# Minibinder design against an ATP-grasp domain-containing protein

The target was an ATP-grasp domain-containing protein from Nitrosopumilus sp.

Target sequence: MITGSEEVILGIKRDPSFGPVLMFGLGGIYVEIFKDISFGVAPLSYKEARKMIEKTSAYRILKGSRGRAPRDIDKIVDSLIRLGQLAIDYPQIQELDINPLFVLDEGQGSIIGDARMLLKN

Starting minibinder: MKVKFLLPKIEFYEKTGGNKEIVIMFKEGVATFDDPAVSAVIIKDLDTDEPPKEYKVDNFEEYEELMEELAQ

Structure prediction before any mutation:
Amino acid sequence: MITGSEEVILGIKRDPSFGPVLMFGLGGIYVEIFKDISFGVAPLSYKEARKMIEKTSAYRILKGSRGRAPRDIDKIVDSLIRLGQLAIDYPQIQELDINPLFVLDEGQGSIIGDARMLLKN
Amino acid sequence: MKVKFLLPKIEFYEKTGGNKEIVIMFKEGVATFDDPAVSAVIIKDLDTDEPPKEYKVDNFEEYEELMEELAQ
Repeated sequence: MITGSEEVILGIKRDPSFGPVLMFGLGGIYVEIFKDISFGVAPLSYKEARKMIEKTSAYRILKGSRGRAPRDIDKIVDSLIRLGQLAIDYPQIQELDINPLFVLDEGQGSIIGDARMLLKN
Repeated sequence: MKVKFLLPKIEFYEKTGGNKEIVIMFKEGVATFDDPAVSAVIIKDLDTDEPPKEYKVDNFEEYEELMEELAQ
């Protein structure tokens, strides 16, 4: 557990029609709230990746509140863009999950918890 | 703009059936997208009943070398 962070999940999936798709959502016990997961088709622009985050309930938490500093949303955006390019560059990656990603305060980046990949021919 | 923690040369594919589940473990509290302090890789060959194999590494460079060797 990383103190002073918020947990999110980033992922790659492949859709038969759209190709590589990026996923974003809150981590932890929120797995059962799948309607709070956003999707974006790779490659992602900055604007597209940020919109993925802003569409989720995670954004309310990540942008901060009274007594709590905003988290590093820009680094999440950068990570989503990079993962999108990874999915394009490596078709062998059928699925990839970063769960959790520990999002630190604005300007401080994020810490990777674990990553899982499913590679297929 | 490349992601350094990525598997730039990993090709678990055609000869082995290519179906693998890979868990990448990171040193707690220090791994980032720009400096992915990898500590271990656990690989399950989904085409066999063999148990997952754990490969310990000391850093990202060793992780890259391992993945290249396994892709050969």

All structures and binding effects here were computed, and would need experiments to confirm them.

## The pairing strand and nearby positions

Checked in silico, G17A looked like a large downgrade from the starting design, which served as the first lead. Binder G17 sat in the loop between the first helix and first strand, just grazing target N121. The mutant could not be placed reliably on the target. So slight a contact did not explain the loss, though the loop may have needed a backbone shape that glycine adopts most easily.

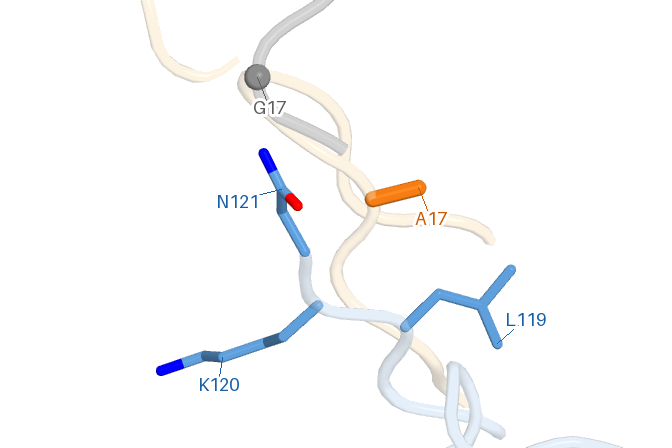
G17A overlaid on the earlier pose near target L119, K120 and N121, with the old side chain gray, the new one orange and target residues blue. These views use one predicted model apiece and draw its polar contacts as dashes; the text counts only contacts that most of the models share.

L6M+I22L, compared with the current lead, was predicted to reduce affinity sharply. Binder L6, in the helix, had rested against target L86. Binder I22, in the strand, had shared backbone hydrogen bonding with target M117 and packed against M117 and L119. Both mutations kept hydrophobic character while changing shape, yet no convincing complex emerged. Their separate effects could not be told apart.

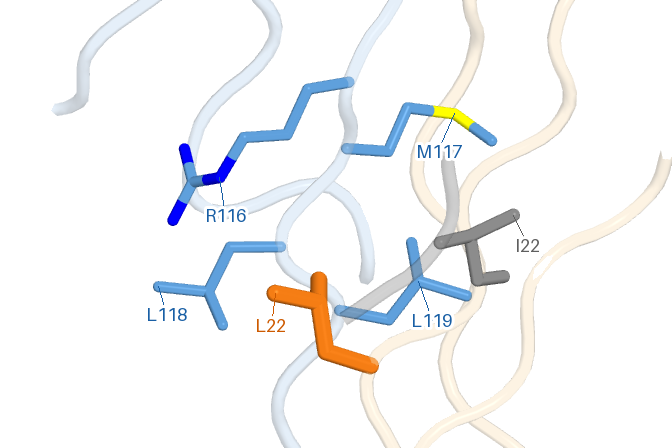
I22L from the double mutant, overlaid on the earlier pose beside target R116, M117, L118 and L119.

The I22T form of the binder was modelled to grip the target far less tightly, and had no dependable bound position. Threonine branches like isoleucine but is smaller and polar, so it probably made a poor cover for the hydrophobic side chains of target M117 and L119.

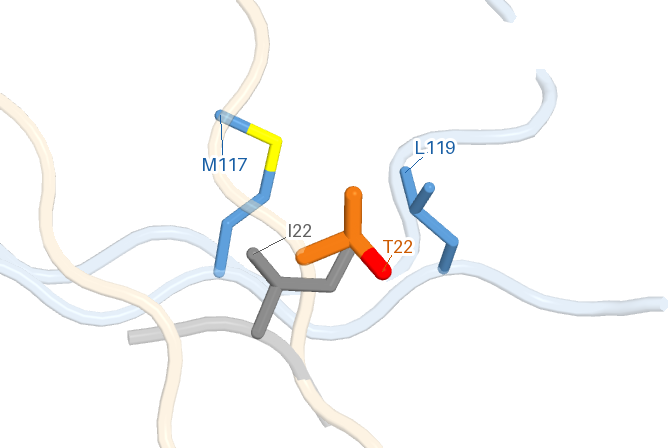
I22T with target M117 and L119.

## The loop near target I112 and the start of the strand

F33Y appeared to impair predicted binding. Binder F33 had reached from a loop into a mostly nonpolar patch formed by target S79, L83, I98 and I112. The mutant's placement was uncertain, but the added hydroxyl may have lacked room or a hydrogen-bond partner there.

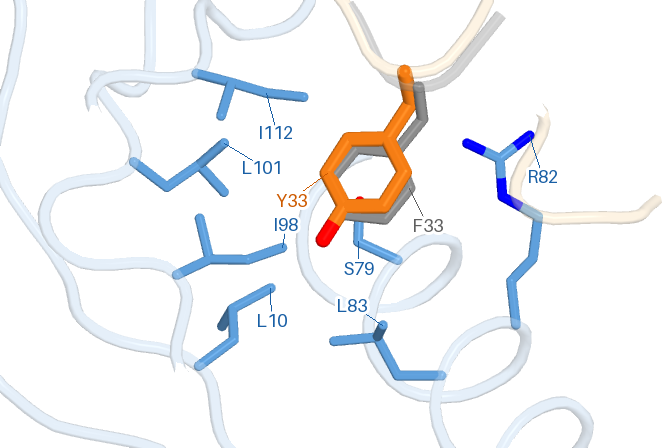
F33Y with target residues including S79, R82, L83, I98 and I112.

An in silico check marked A31K as a downgrade. Binder A31, in the same loop, had hydrogen-bonded to target I112, backbone to backbone. No trustworthy pose was found for the mutant. A long, charged side chain may have been hard to fit where the two chains ran so close.

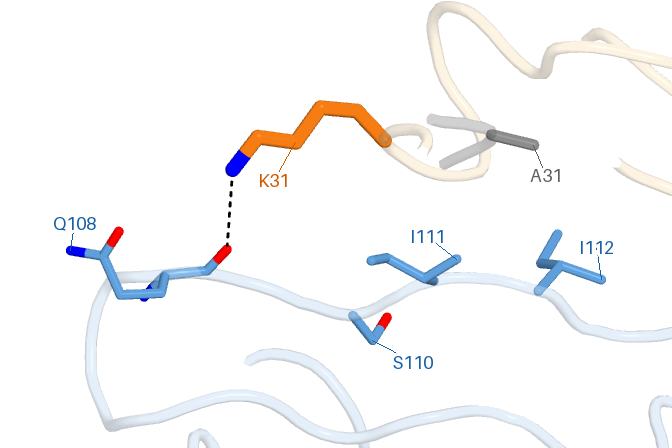
A31K with target Q108, S110, I111 and I112.

Relative to the current lead, E21I was predicted to lower affinity greatly. Binder E21, in the strand, had only brushed target R116 and M117, and the mutant lacked a well-defined binding mode. Glutamate can attract a nearby arginine without close packing, so losing the negative charge was one possible cause.

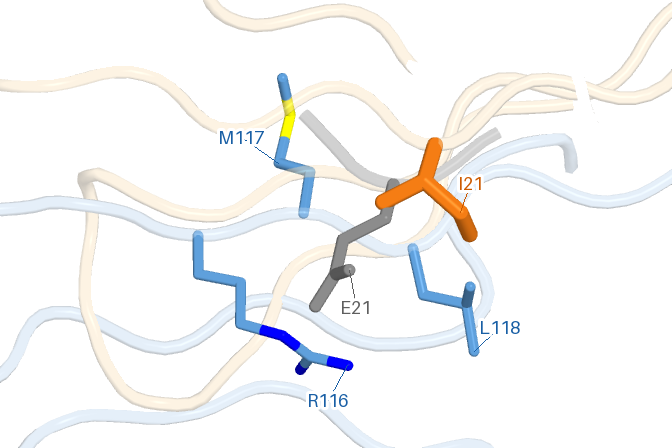
E21I superimposed on the earlier pose beside target R116, M117 and L118.

The F33H form was expected to hold the target much less tightly. The packing of binder F33 against target S79, L83, I98 and I112 gave way to an uncertain pose. Histidine and tyrosine both keep a ring while adding polarity, which suggested that this patch preferred a purely nonpolar one.

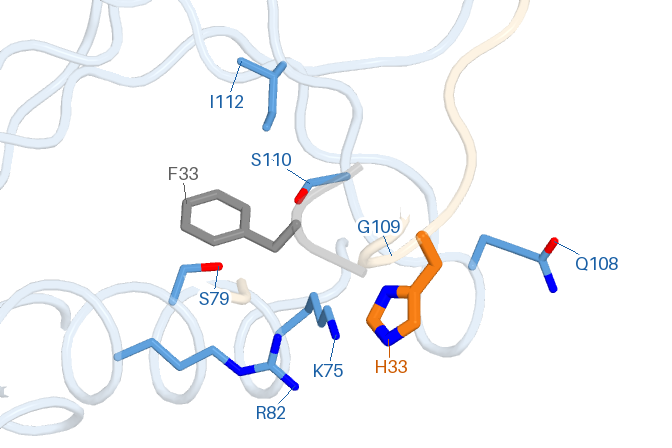
F33H overlaid on the earlier pose near target K75, S79, R82 and I112.

G18K appeared to impair modelled binding severely. Binder G18 had made only glancing contact with target L119, K120 and N121, and the mutant could not be positioned with confidence. As with its neighbor G17, the glycine may have mattered for the turn leading into the strand. The starting design remained the current lead.

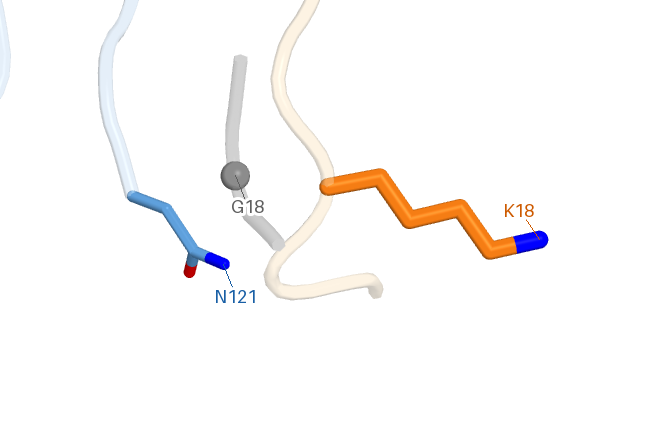
G18K with target N121.

Checked in silico, A31S looked like an upgrade, and this mutant became the current lead. Binder S31 kept the backbone hydrogen bonding to target I112. Elsewhere, binder L6 gained packing against target L96, while binder I22 lost its packing against target M117. The local contacts did not explain the gain, although the contrast with lysine suggested that position 31 suited a small side chain.

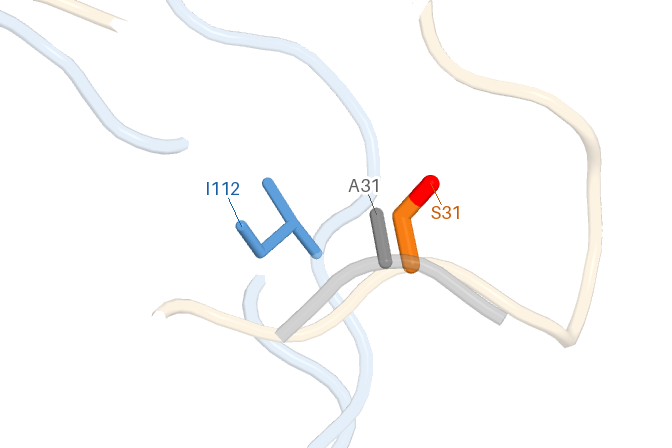
A31S with target I112.

## The helix face and the end of the strand

Y13M, compared with the current lead, was predicted to reduce affinity. Binder Y13, in the helix, had packed against target Q92, L119 and K120 and hydrogen-bonded to the backbone of K120 and N121. Methionine lay against target L119, K120 and N121, but gave up the hydrogen bonds and the Q92 contact. Losing the ring, its hydroxyl or both could have been responsible.

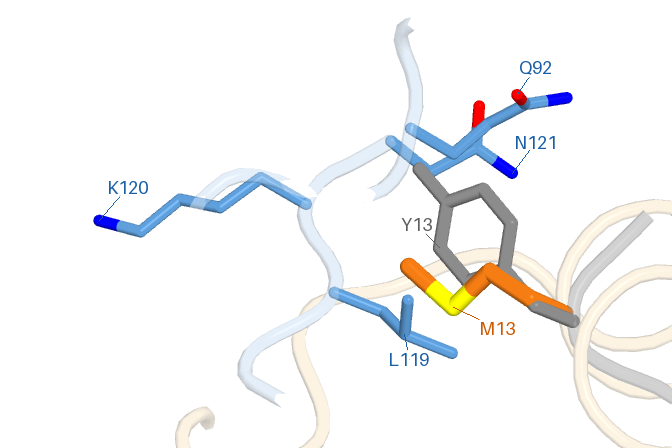
Y13M with target Q92, L119, K120 and N121.

The F26R+T32M form was computed to grip the target far more weakly. Binder F26, in the strand, had covered target I112, D114 and A115, whereas binder T32, in the following loop, had only skimmed target S110, I111 and I112. The mutant yielded no reliable complex. Putting a charge on a largely nonpolar contact was a plausible cause, but neither mutation was tried alone.

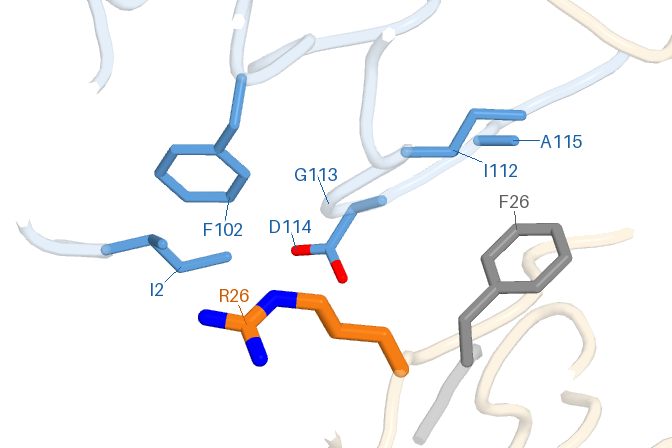
F26R from the double mutant, with target residues including I112, G113, D114 and A115.

K9F appeared to improve predicted binding, and it joined A31S in the current lead. Binder K9, in the helix, had leaned on target M117, and phenylalanine reached both M117 and L119. Binder F5 also gained contact with target A115 and binder I22 regained its packing against target M117, although binder I10 lost contact with target I93. An uncharged ring probably matched this hydrophobic surface better than lysine had.

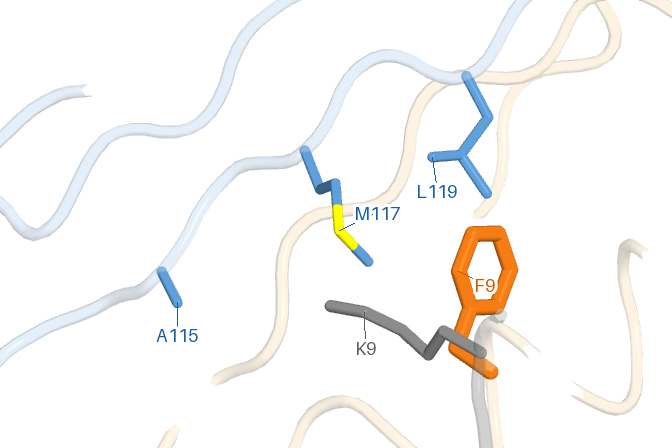
K9F with target A115, M117 and L119.

In silico, L6F+M25H looked like a large upgrade, and both mutations were carried forward. Binder F6 kept leucine's contacts with target L86, L96 and M117 and extended to I98, A115 and R116. In the strand, binder H25 hydrogen-bonded to target D114, which methionine had scarcely reached. Binder I10 and L46 gained packing against target M117 and L118, respectively, while binder Y13 lost its packing and hydrogen bond with target K120. Fuller hydrophobic packing and the new polar contact could each have helped, but their shares were unknown.

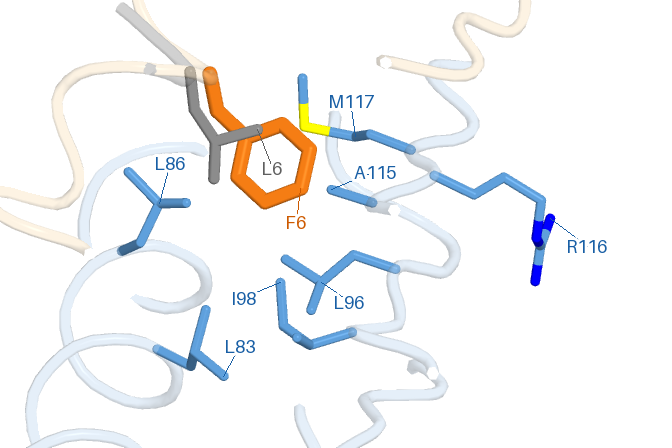
L6F from the double mutant, with target residues including L86, L96, I98, A115 and M117.

Y13F was predicted to preserve affinity at about the level of the current lead, which kept its tyrosine. Binder Y13 had packed against target Q92 and L119 and hydrogen-bonded to N121. Phenylalanine lost that bond, but retained the packing and extended it to target K120 and N121. Taken with Y13M on an earlier lead, this suggested that the ring mattered more than the hydroxyl.

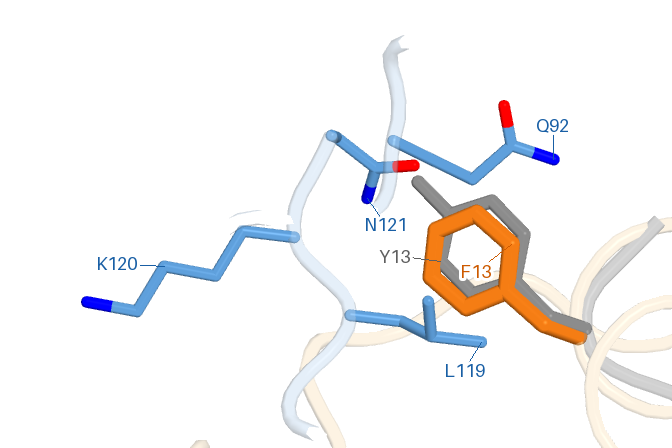
Y13F with target Q92, L119, K120 and N121.

## The strand beside target L119 and the binder's N-terminus

The I22Y form was modelled to grip the target much less tightly. Backbone pairing with target M117 survived, but the side chain's packing moved from M117 to L119. Binder F9 lost contact with target L119 and binder L46 with target L118, although binder Y13 recovered its interactions with target K120. The bulky ring may have competed with F9 for the same surface.

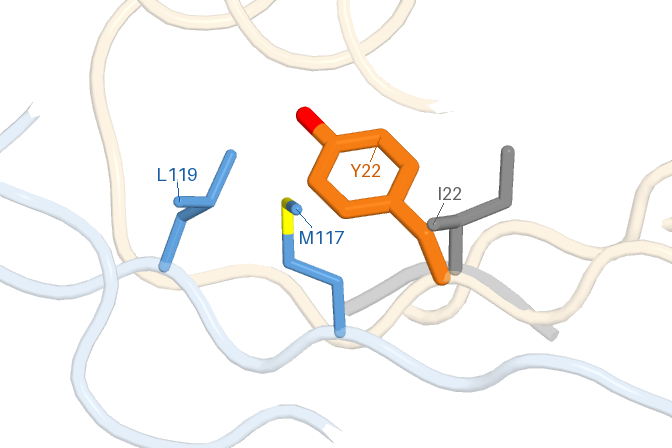
I22Y with target M117 and L119.

K20L appeared to weaken computed binding. Both lysine and leucine at this strand position hydrogen-bonded through the backbone to target L119. Binder Y13 even gained a hydrogen bond to the backbone of target K120, and binder D34 a salt bridge to target K75. The contacts therefore left the decline unexplained.

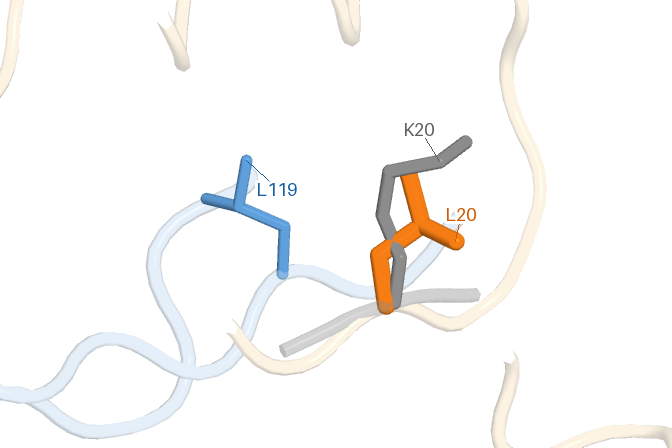
K20L with target L119.

Checked in silico, V3L looked like a downgrade. Binder V3, in the N-terminal loop, had nestled against target R82, L83 and L86, and leucine kept only R82 and L83. Binder F5 lost contact with target A115, and binder F33 with target R82 and L83, while binder D34 gained a salt bridge to target K75. The longer side chain may have disturbed the packing of its neighbors.

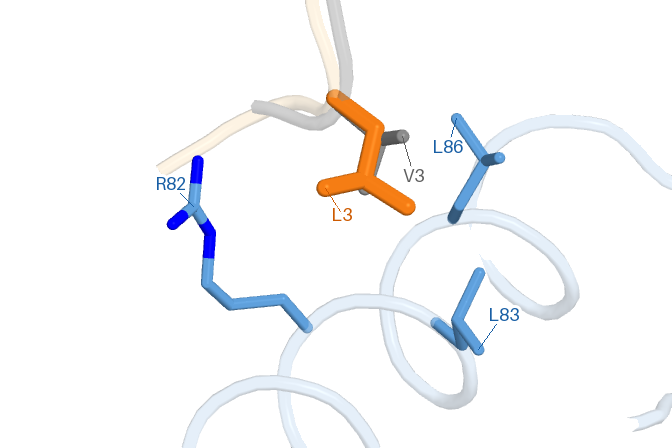
V3L with target R82, L83 and L86.

## The whole interface

The best design carried L6F+K9F+M25H+A31S and was predicted, with a confidently modelled interface, to bind far better than the start.

Final sequence: MKVKFFLPFIEFYEKTGGNKEIVIHFKEGVSTFDDPAVSAVIIKDLDTDEPPKEYKVDNFEEYEELMEELAQ

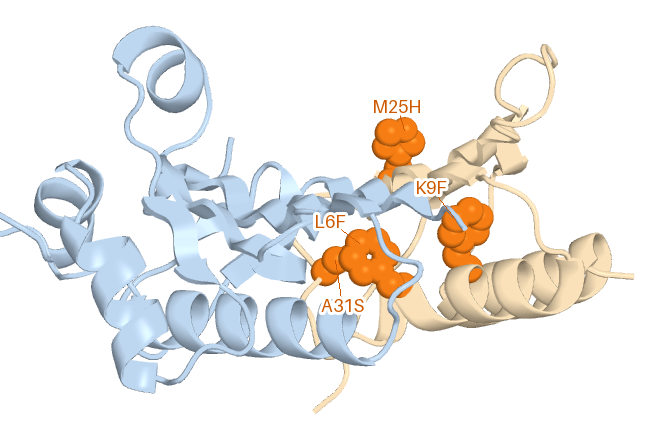
The final complex, with the target pale blue, the binder pale orange and side chains that differ from the start as orange spheres.

The predictions favored a binder that paired its backbone with the target's and packed hydrophobic side chains alongside. Binder K20, I22 and I24 paired with target L119, M117 and A115, and binder S31 with target I112. On the helix, they favored phenylalanine at position 9 over target M117 and L119, and either tyrosine or phenylalanine at 13. Binder F6, spanning the patch around target L86, L96 and I98, was favored jointly with H25, a hydrogen-bond partner for target D114. Elsewhere on the binder, the preferred choices were valine at 3, isoleucine at 22, a small serine at 31 and nonpolar rings at 26 and 33. Acidic E21 and D34 complemented target R116 and R82.

The predictions argued against replacing binder G17 or G18, making K20 or E21 hydrophobic, putting lysine at 31 or adding polarity to the ring at 33. They also disfavored threonine or tyrosine at 22, leucine at 3, and the pairs L6M+I22L and F26R+T32M. Added aromatic bulk was favored on the helix face, where it extended existing contacts, and disfavored at strand position 22, where it displaced them.